User: The target is an AAA family ATPase from an Armatimonadota bacterium.

Target sequence: MQFKNLKASELDGRVELPGLNEWIESLNGTEAALLIAAPAGTGKTAAVGAIARKLERDVMQCDLLQVFEYPDSREAFRDLLTIIENLRSIVFQAEGIGRLGDRFQEAGDASVLDLMRDWLADKKERLRSRGVVLVATARSVNGLPEDLLAQFDKVFSAP

Starting minibinder: MSEEELEEELESKKKHAKRLLDMFLKALKNEGNFQTDEDLKELKSNVLDQVEERVEERKKKFEEEEQ

A model of the two together, with the target as the first chain:
Amino acid sequence: MQFKNLKASELDGRVELPGLNEWIESLNGTEAALLIAAPAGTGKTAAVGAIARKLERDVMQCDLLQVFEYPDSREAFRDLLTIIENLRSIVFQAEGIGRLGDRFQEAGDASVLDLMRDWLADKKERLRSRGVVLVATARSVNGLPEDLLAQFDKVFSAP
Amino acid sequence: MSEEELEEELESKKKHAKRLLDMFLKALKNEGNFQTDEDLKELKSNVLDQVEERVEERKKKFEEEEQ
């Protein structure tokens, strides 16, 4: 599994999506879980960079689909969540949450996003106290359970 | 499932979790991030402890089901 550890200054692309800059400016530093849903190639990584610069934190990037490189992908995902909740002072960009859900459902596991929902419900205050901001990115909110969406402190969804 | 099969499964889960954690620790060290050596030790200790707790809970559940 590959992780990218980047300085916020290295993520200096332009944020071009309508409303996204304003959404980022509305963040007040109390958020621990954010979702950005927009089509591929629309500047989600640049938006994560802008968030990281505002919060003065580095970024760790991970494509969640890499859990399928492991024999027990659900357990690999649980281990990844355990690692995230024990970080400090970092923005964690978790890519592909919608595709993660789709791939697990195709494999007969329709409940992996319930695991993430329950983890956020249980650990969001821990993330906040440790200065960890999870930024999940997806192509759209379609197919994401409403009760998972409710666990994020703020959600941006592109039209 | 036998007790022996469970123990093999649980040892495999611990091995895979440690491998993932080692890859993550390597990535954190590479880029001169804000993590100190003490922060990395804490991360490693906390993750391994939580994985061990999950393994022990699974063992307890198996034993209760065998009563």

Reply: Every structure and binding outcome here is predicted rather than measured.

User: The first step is L20P+N33S. What happens?

Reply: Binder L20, in helix 1, lies against target M1, F3, D79 and I83, while loop residue N33 grazes target N5 and D58. The pair is predicted to bind far worse. P20 touches only target Y70, S33 has no stable contact, and other helix 1 contacts disappear. Proline probably disturbs the helix, though neither mutation is tested alone.

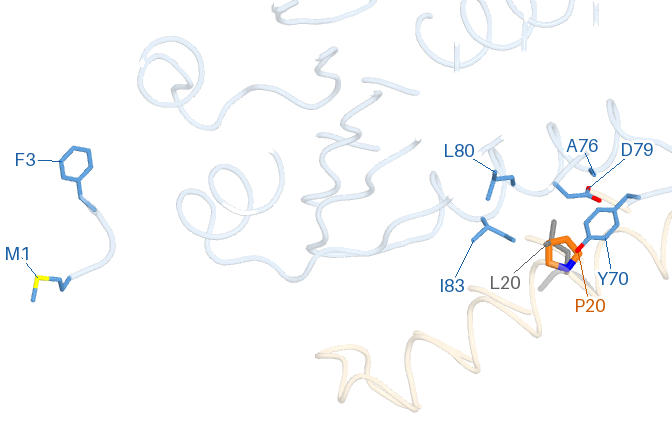
L20P is shown near target M1, F3, Y70 and I83, with the old side chain gray, the new one orange and target residues blue. Dashes in these pictures mark polar contacts in a single prediction; the text follows the consensus of the predictions, so the two can differ.

User: What about L20M?

Reply: Replacing that same leucine with methionine comes out ahead in the prediction, giving a new working design. M20 keeps the leucine's partners and adds target Y70, A76 and L80. Its longer, flexible chain seems to reach further into this largely hydrophobic patch.

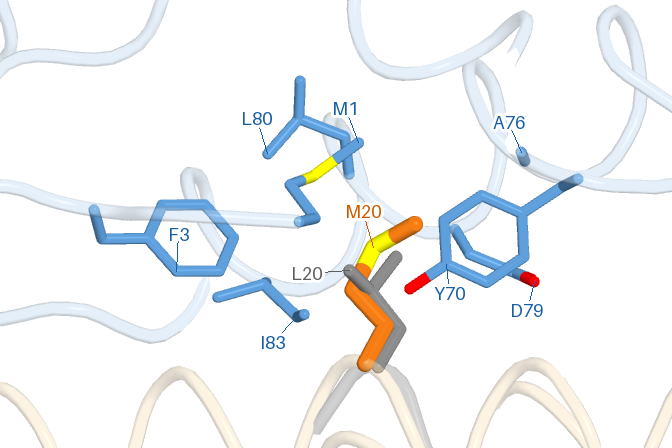
L20M is shown among target M1, F3, Y70, A76, D79, L80 and I83.

User: And G32V+Q35D?

Reply: In the binder's loop, G32 skims target K7 and Q35 hydrogen-bonds to the backbone of target R88. The change is computed to be unfavorable and is dropped. V32 only brushes target D58, D35 has no lasting partner, and nearby contacts shift. Reduced loop flexibility or the lost hydrogen bond could be responsible.

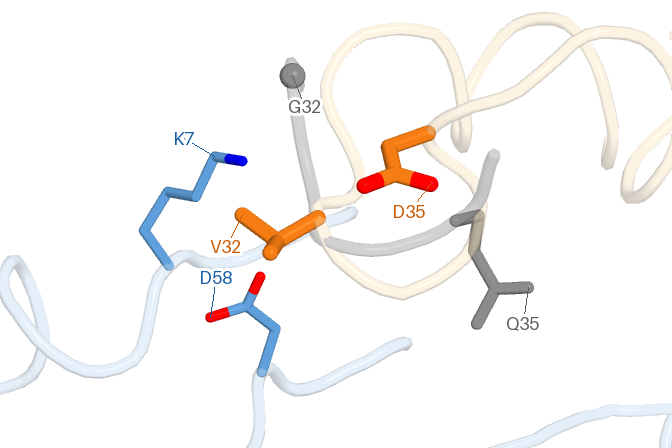
G32V+Q35D is shown near target K7 and D58, with the old binder overlaid on the new pose.

User: How does M20T fare?

Reply: Binder M20 spans the patch around target F3, L80 and I83. Threonine falls far behind in the prediction, so methionine stays. T20 reaches only target Y70, suggesting that a short, polar side chain cannot fill the space that leucine and methionine occupy.

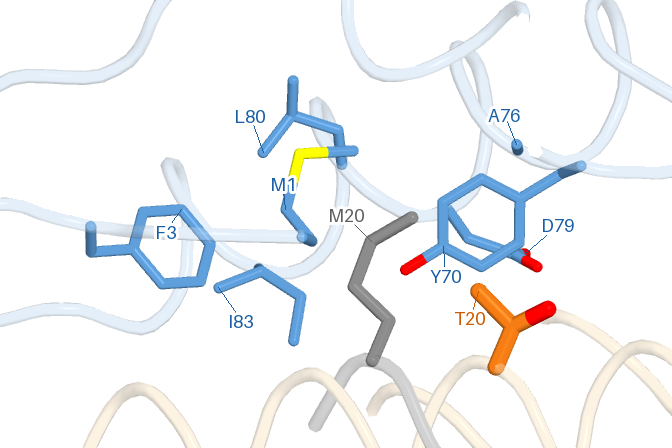
M20T is shown with target M1, F3, Y70, L80 and I83.

User: What does L21V+Q50E do?

Reply: Binder L21 in helix 1 rests on target I83, and Q50 in helix 2 on target T82. This version is predicted to bind worse and is set aside. Both contacts persist, but E50 sits near the negative target E85. Charge repulsion, thinner packing from valine, or both may account for the loss.

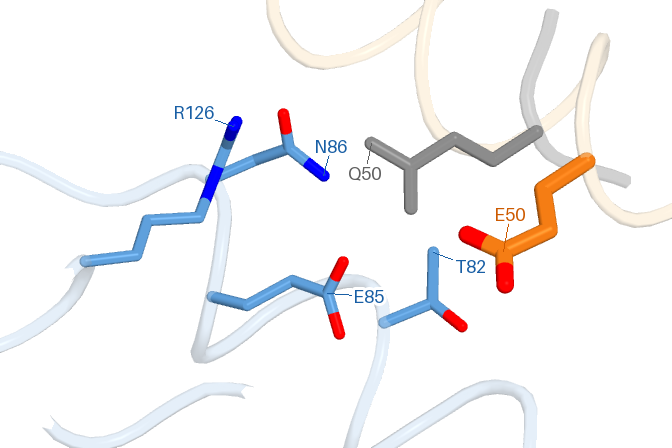
Q50E is shown beside target T82, E85, N86 and R126.

User: And F24Y?

Reply: Binder F24, in helix 1, nestles among target F3, M60, I83, L87 and F92. Tyrosine is computed to be highly unfavorable and is not kept. The ring moves toward target M1, D79 and L80, its hydroxyl bonding to the backbone of target A76, while binder K13 and H16 lose contacts. The original hydrophobic pocket probably accommodates a hydroxyl poorly, displacing the binder.

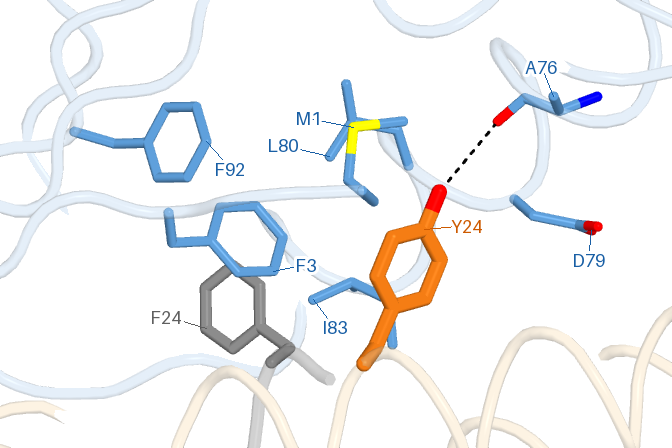
F24Y is shown with target M1, F3, A76, D79, L80, I83 and F92.

User: What about L43M?

Reply: Binder L43, in helix 2, leans on target N86 and L87. Predicted binding is about the same, so leucine remains. M43 meets the same residues, and its extra reach apparently offers little here.

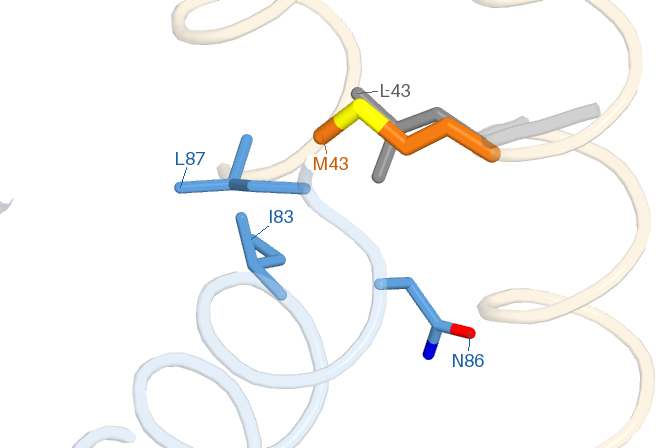
L43M is shown next to target I83, N86 and L87.

User: How about K14R+F24V?

Reply: Binder K14, in helix 1, has no regular target partner, and F24 occupies the pocket around target M60. The pair is predicted to bind better and joins L20M in the working design. R14 remains free, while V24 keeps target F3, M60 and I83 but gives up L87 and F92. A compact nonpolar side chain may let the helix settle more comfortably, although the gain cannot be assigned to either mutation alone.

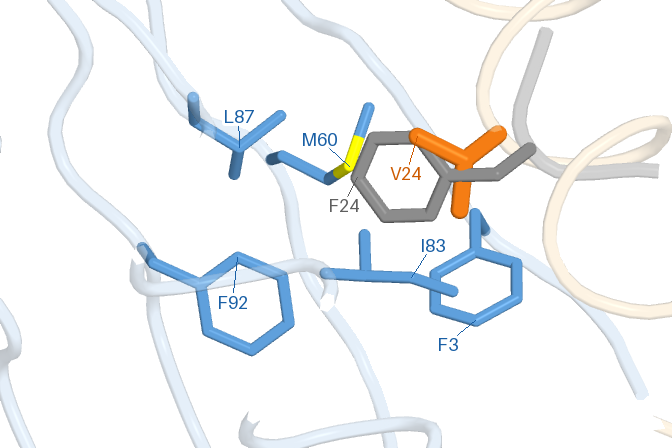
F24V is shown with target F3, M60, I83, L87 and F92.

User: What comes of E9V+R58K?

Reply: Neither binder E9 in helix 1 nor R58 in helix 2 consistently touches the target. The prediction is essentially level, and neither mutation is kept. V9 makes no stable contact and K58 merely grazes target E75, probably too little to matter.

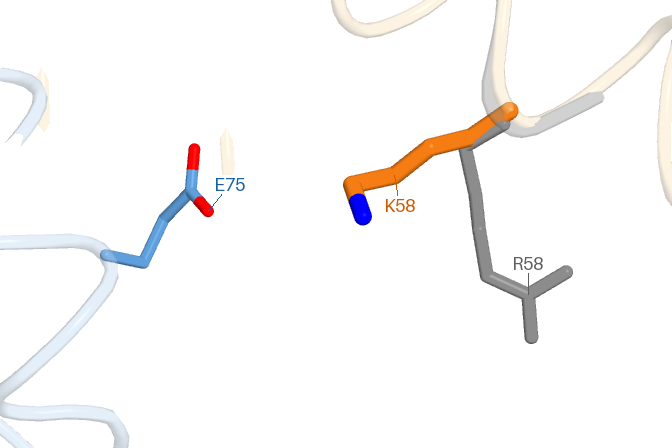
R58K is shown near target E75.

User: And M1P in the binder?

Reply: This N-terminal residue has no firm hold on the target. Predicted binding hardly moves, so the working design stands. Proline finds no partner either, consistent with a position outside the interface.

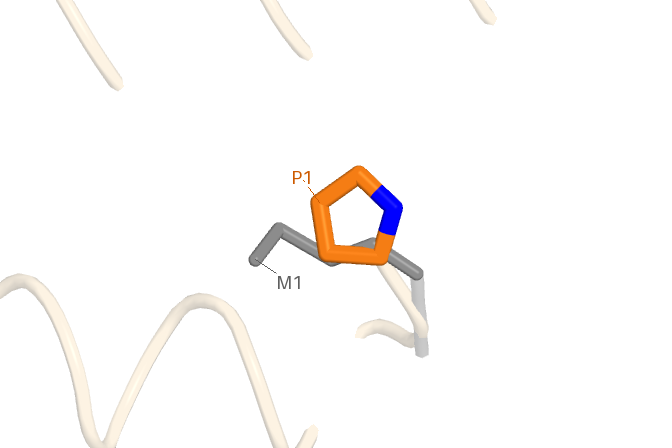
Binder M1P is shown with no target residue close enough to draw.

User: What about N33E+D39K?

Reply: Binder N33 now lies against target K7 and makes a backbone hydrogen bond to target D58, while D39 in helix 2 forms a salt bridge with target R88. The pair is computed to be neutral and is left out. E33 keeps the backbone bond despite the like charge of D58, and K39 still touches R88 without a salt bridge. That bridge appears dispensable.

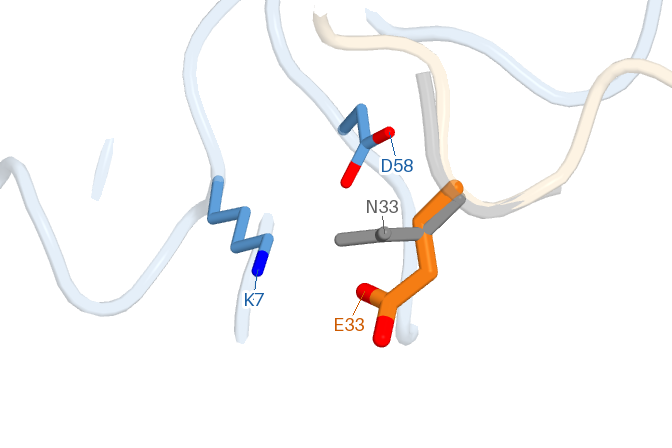
N33E is shown beside target K7 and D58.

User: How does E31L+V47W do?

Reply: Binder E31, ending helix 1, touches target N5 and makes a backbone hydrogen bond to it. V47 in helix 2 sits against target T82, I83 and N86. The pair comes out far behind in the prediction and is discarded. L31 touches target N5 and D58 without that bond, W47 trades target N86 for D79, and binder L43 loses target L87. Tryptophan may be too bulky, though L31 could also contribute.

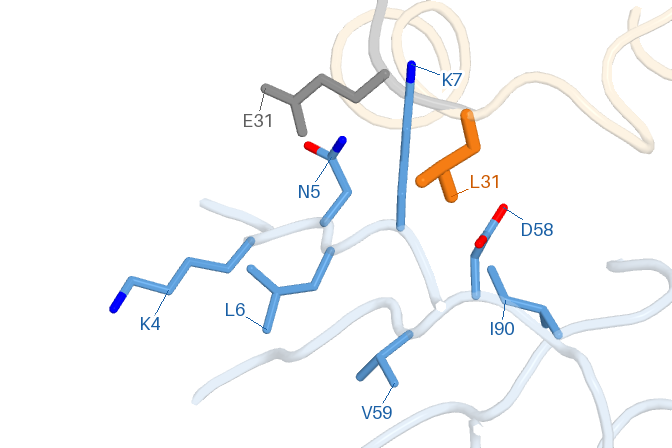
E31L is shown with target N5, K7, D58 and their neighbours.

User: And H16Y+Q35M?

Reply: Binder H16, in helix 1, rests on target Y70 and P71, and Q35 bonds to the backbone of target R88. Predicted binding is much the same, and the pair is not adopted. Y16 keeps the histidine's partners, while M35 lies against target L87 and R88, perhaps compensating for the hydrogen bond.

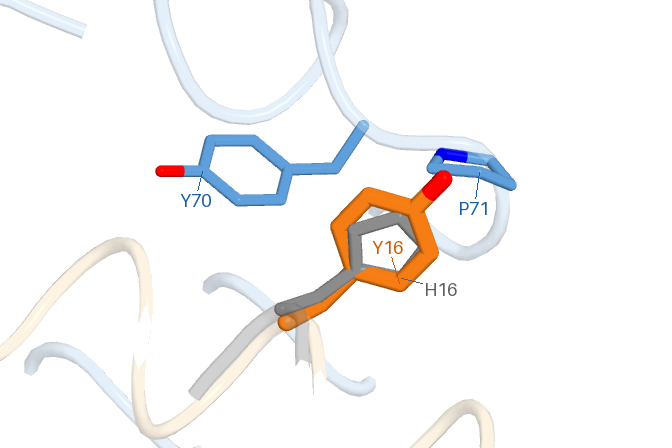
H16Y is shown against target Y70 and P71.

User: What does K13L do?

Reply: Binder K13, in helix 1, forms a salt bridge with target D72. Leucine comes out about even in the prediction, so lysine stays. L13 touches target E75 instead, suggesting that the bridge is minor or replaceable.

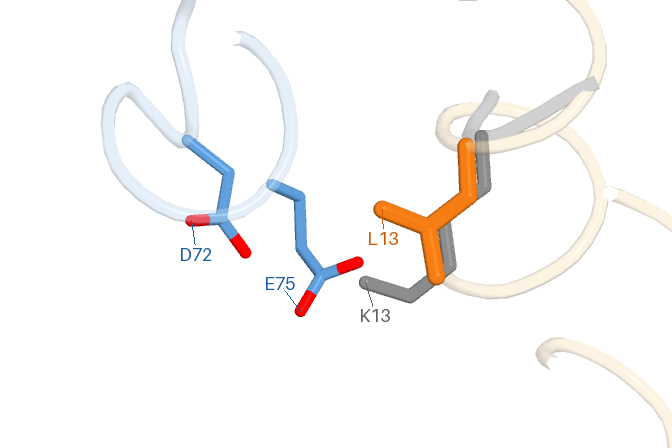
K13L is shown near target D72 and E75.

User: What about E31H?

Reply: Binder E31 packs against and hydrogen-bonds with target N5. The swap makes no clear computed difference and is not carried forward. H31 still touches N5 and bonds to its backbone, and binder A27 gains a backbone bond to it. Preserved bonding to N5 may explain the tolerance.

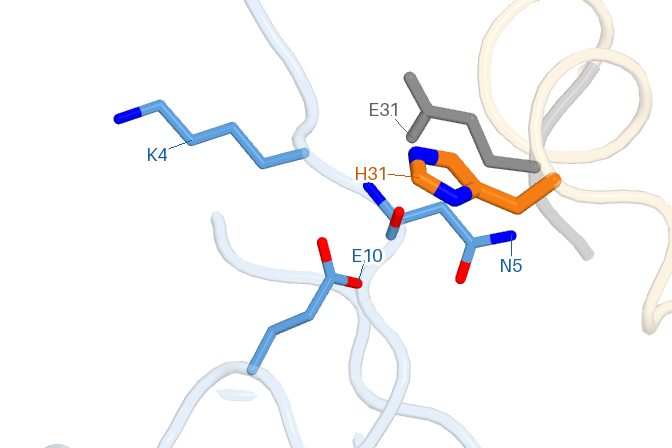
E31H is shown with target K4, N5 and E10.

User: And A17L?

Reply: Binder A17, in helix 1, only just reaches target D79. The mutant is predicted to bind worse, so alanine remains. L17 presses against D79, and binder K13 gains contact with target E75. These added contacts do not explain the loss, though covering a charged group with a nonpolar one may be costly.

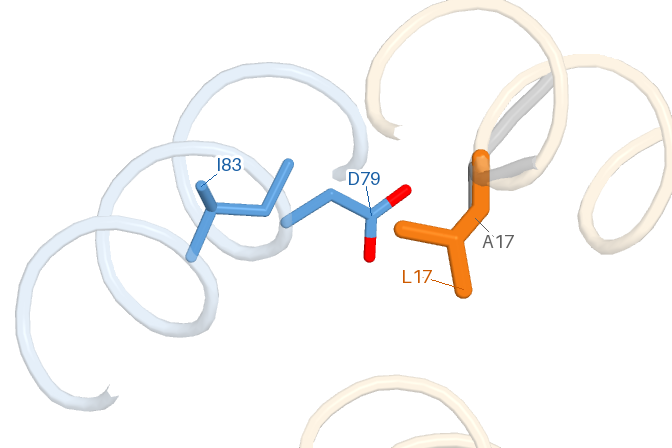
A17L is shown beside target D79 and I83.

User: How does Q35M+E42D fare?

Reply: Binder Q35 bonds to the backbone of target R88, and E42 in helix 2 forms salt bridges with target R88 and R130. Predicted binding is effectively unchanged, and the working design stands. M35 again meets target L87 and R88, while D42 keeps only the R130 bridge. The lost bonds may be minor or offset by the new packing.

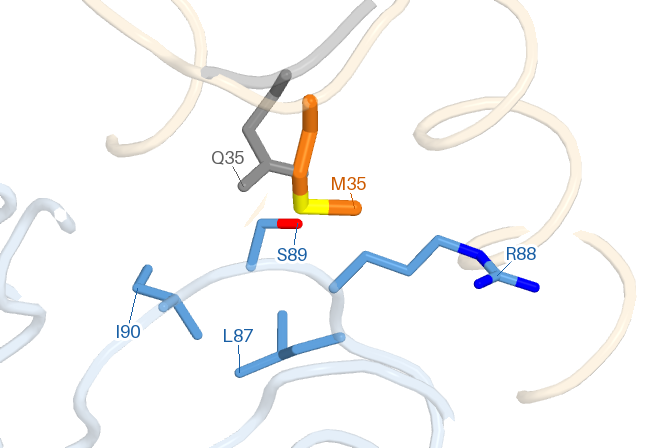
Q35M is shown with target L87, R88, S89 and I90.

User: Which design is best overall, and what does this target want?

Reply: The best carries K14R+L20M+F24V. It is predicted to bind far better than the start, with a confidently modelled interface.

Final sequence: MSEEELEEELESKRKHAKRMLDMVLKALKNEGNFQTDEDLKELKSNVLDQVEERVEERKKKFEEEEQ

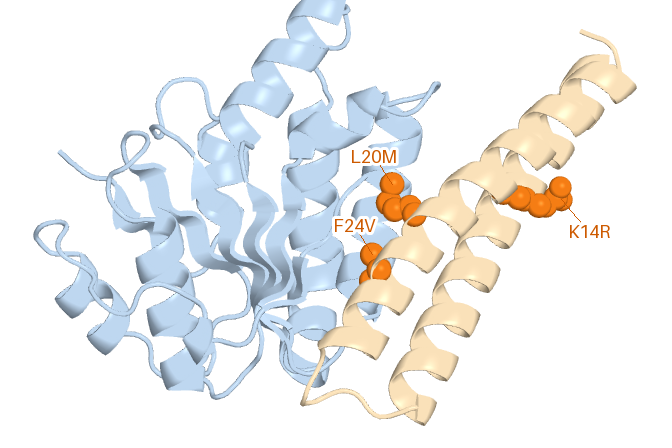
The final complex is shown with the target pale blue, the binder pale orange and the K14R, L20M and F24V side chains as orange spheres.

The predictions favor a hydrophobic face on binder helix 1 covering target F3, M60, L80 and I83. Position 20 suits a long, flexible methionine, and position 24 a nonpolar residue, with valine doing best in the company of R14. Binder L21, M23, A27 and L28 complete that face. On helix 2, L43 and V47 cover the target around I83 and L87, N46 and Q50 hydrogen-bond to target N86, and R54 pairs with target E75 and D79, though most of these are not tested individually.

The edges are more forgiving, with some substitutions at binder 13, 16, 31, 33, 35, 39 and 42 computed to be neutral. The predictions argue against threonine at 20, tyrosine at 24 and leucine at 17. Less certainly, because they come from paired mutations, they also discourage proline at 20, tryptophan at 47, a negative charge beside target E85, and G32V+Q35D in the loop.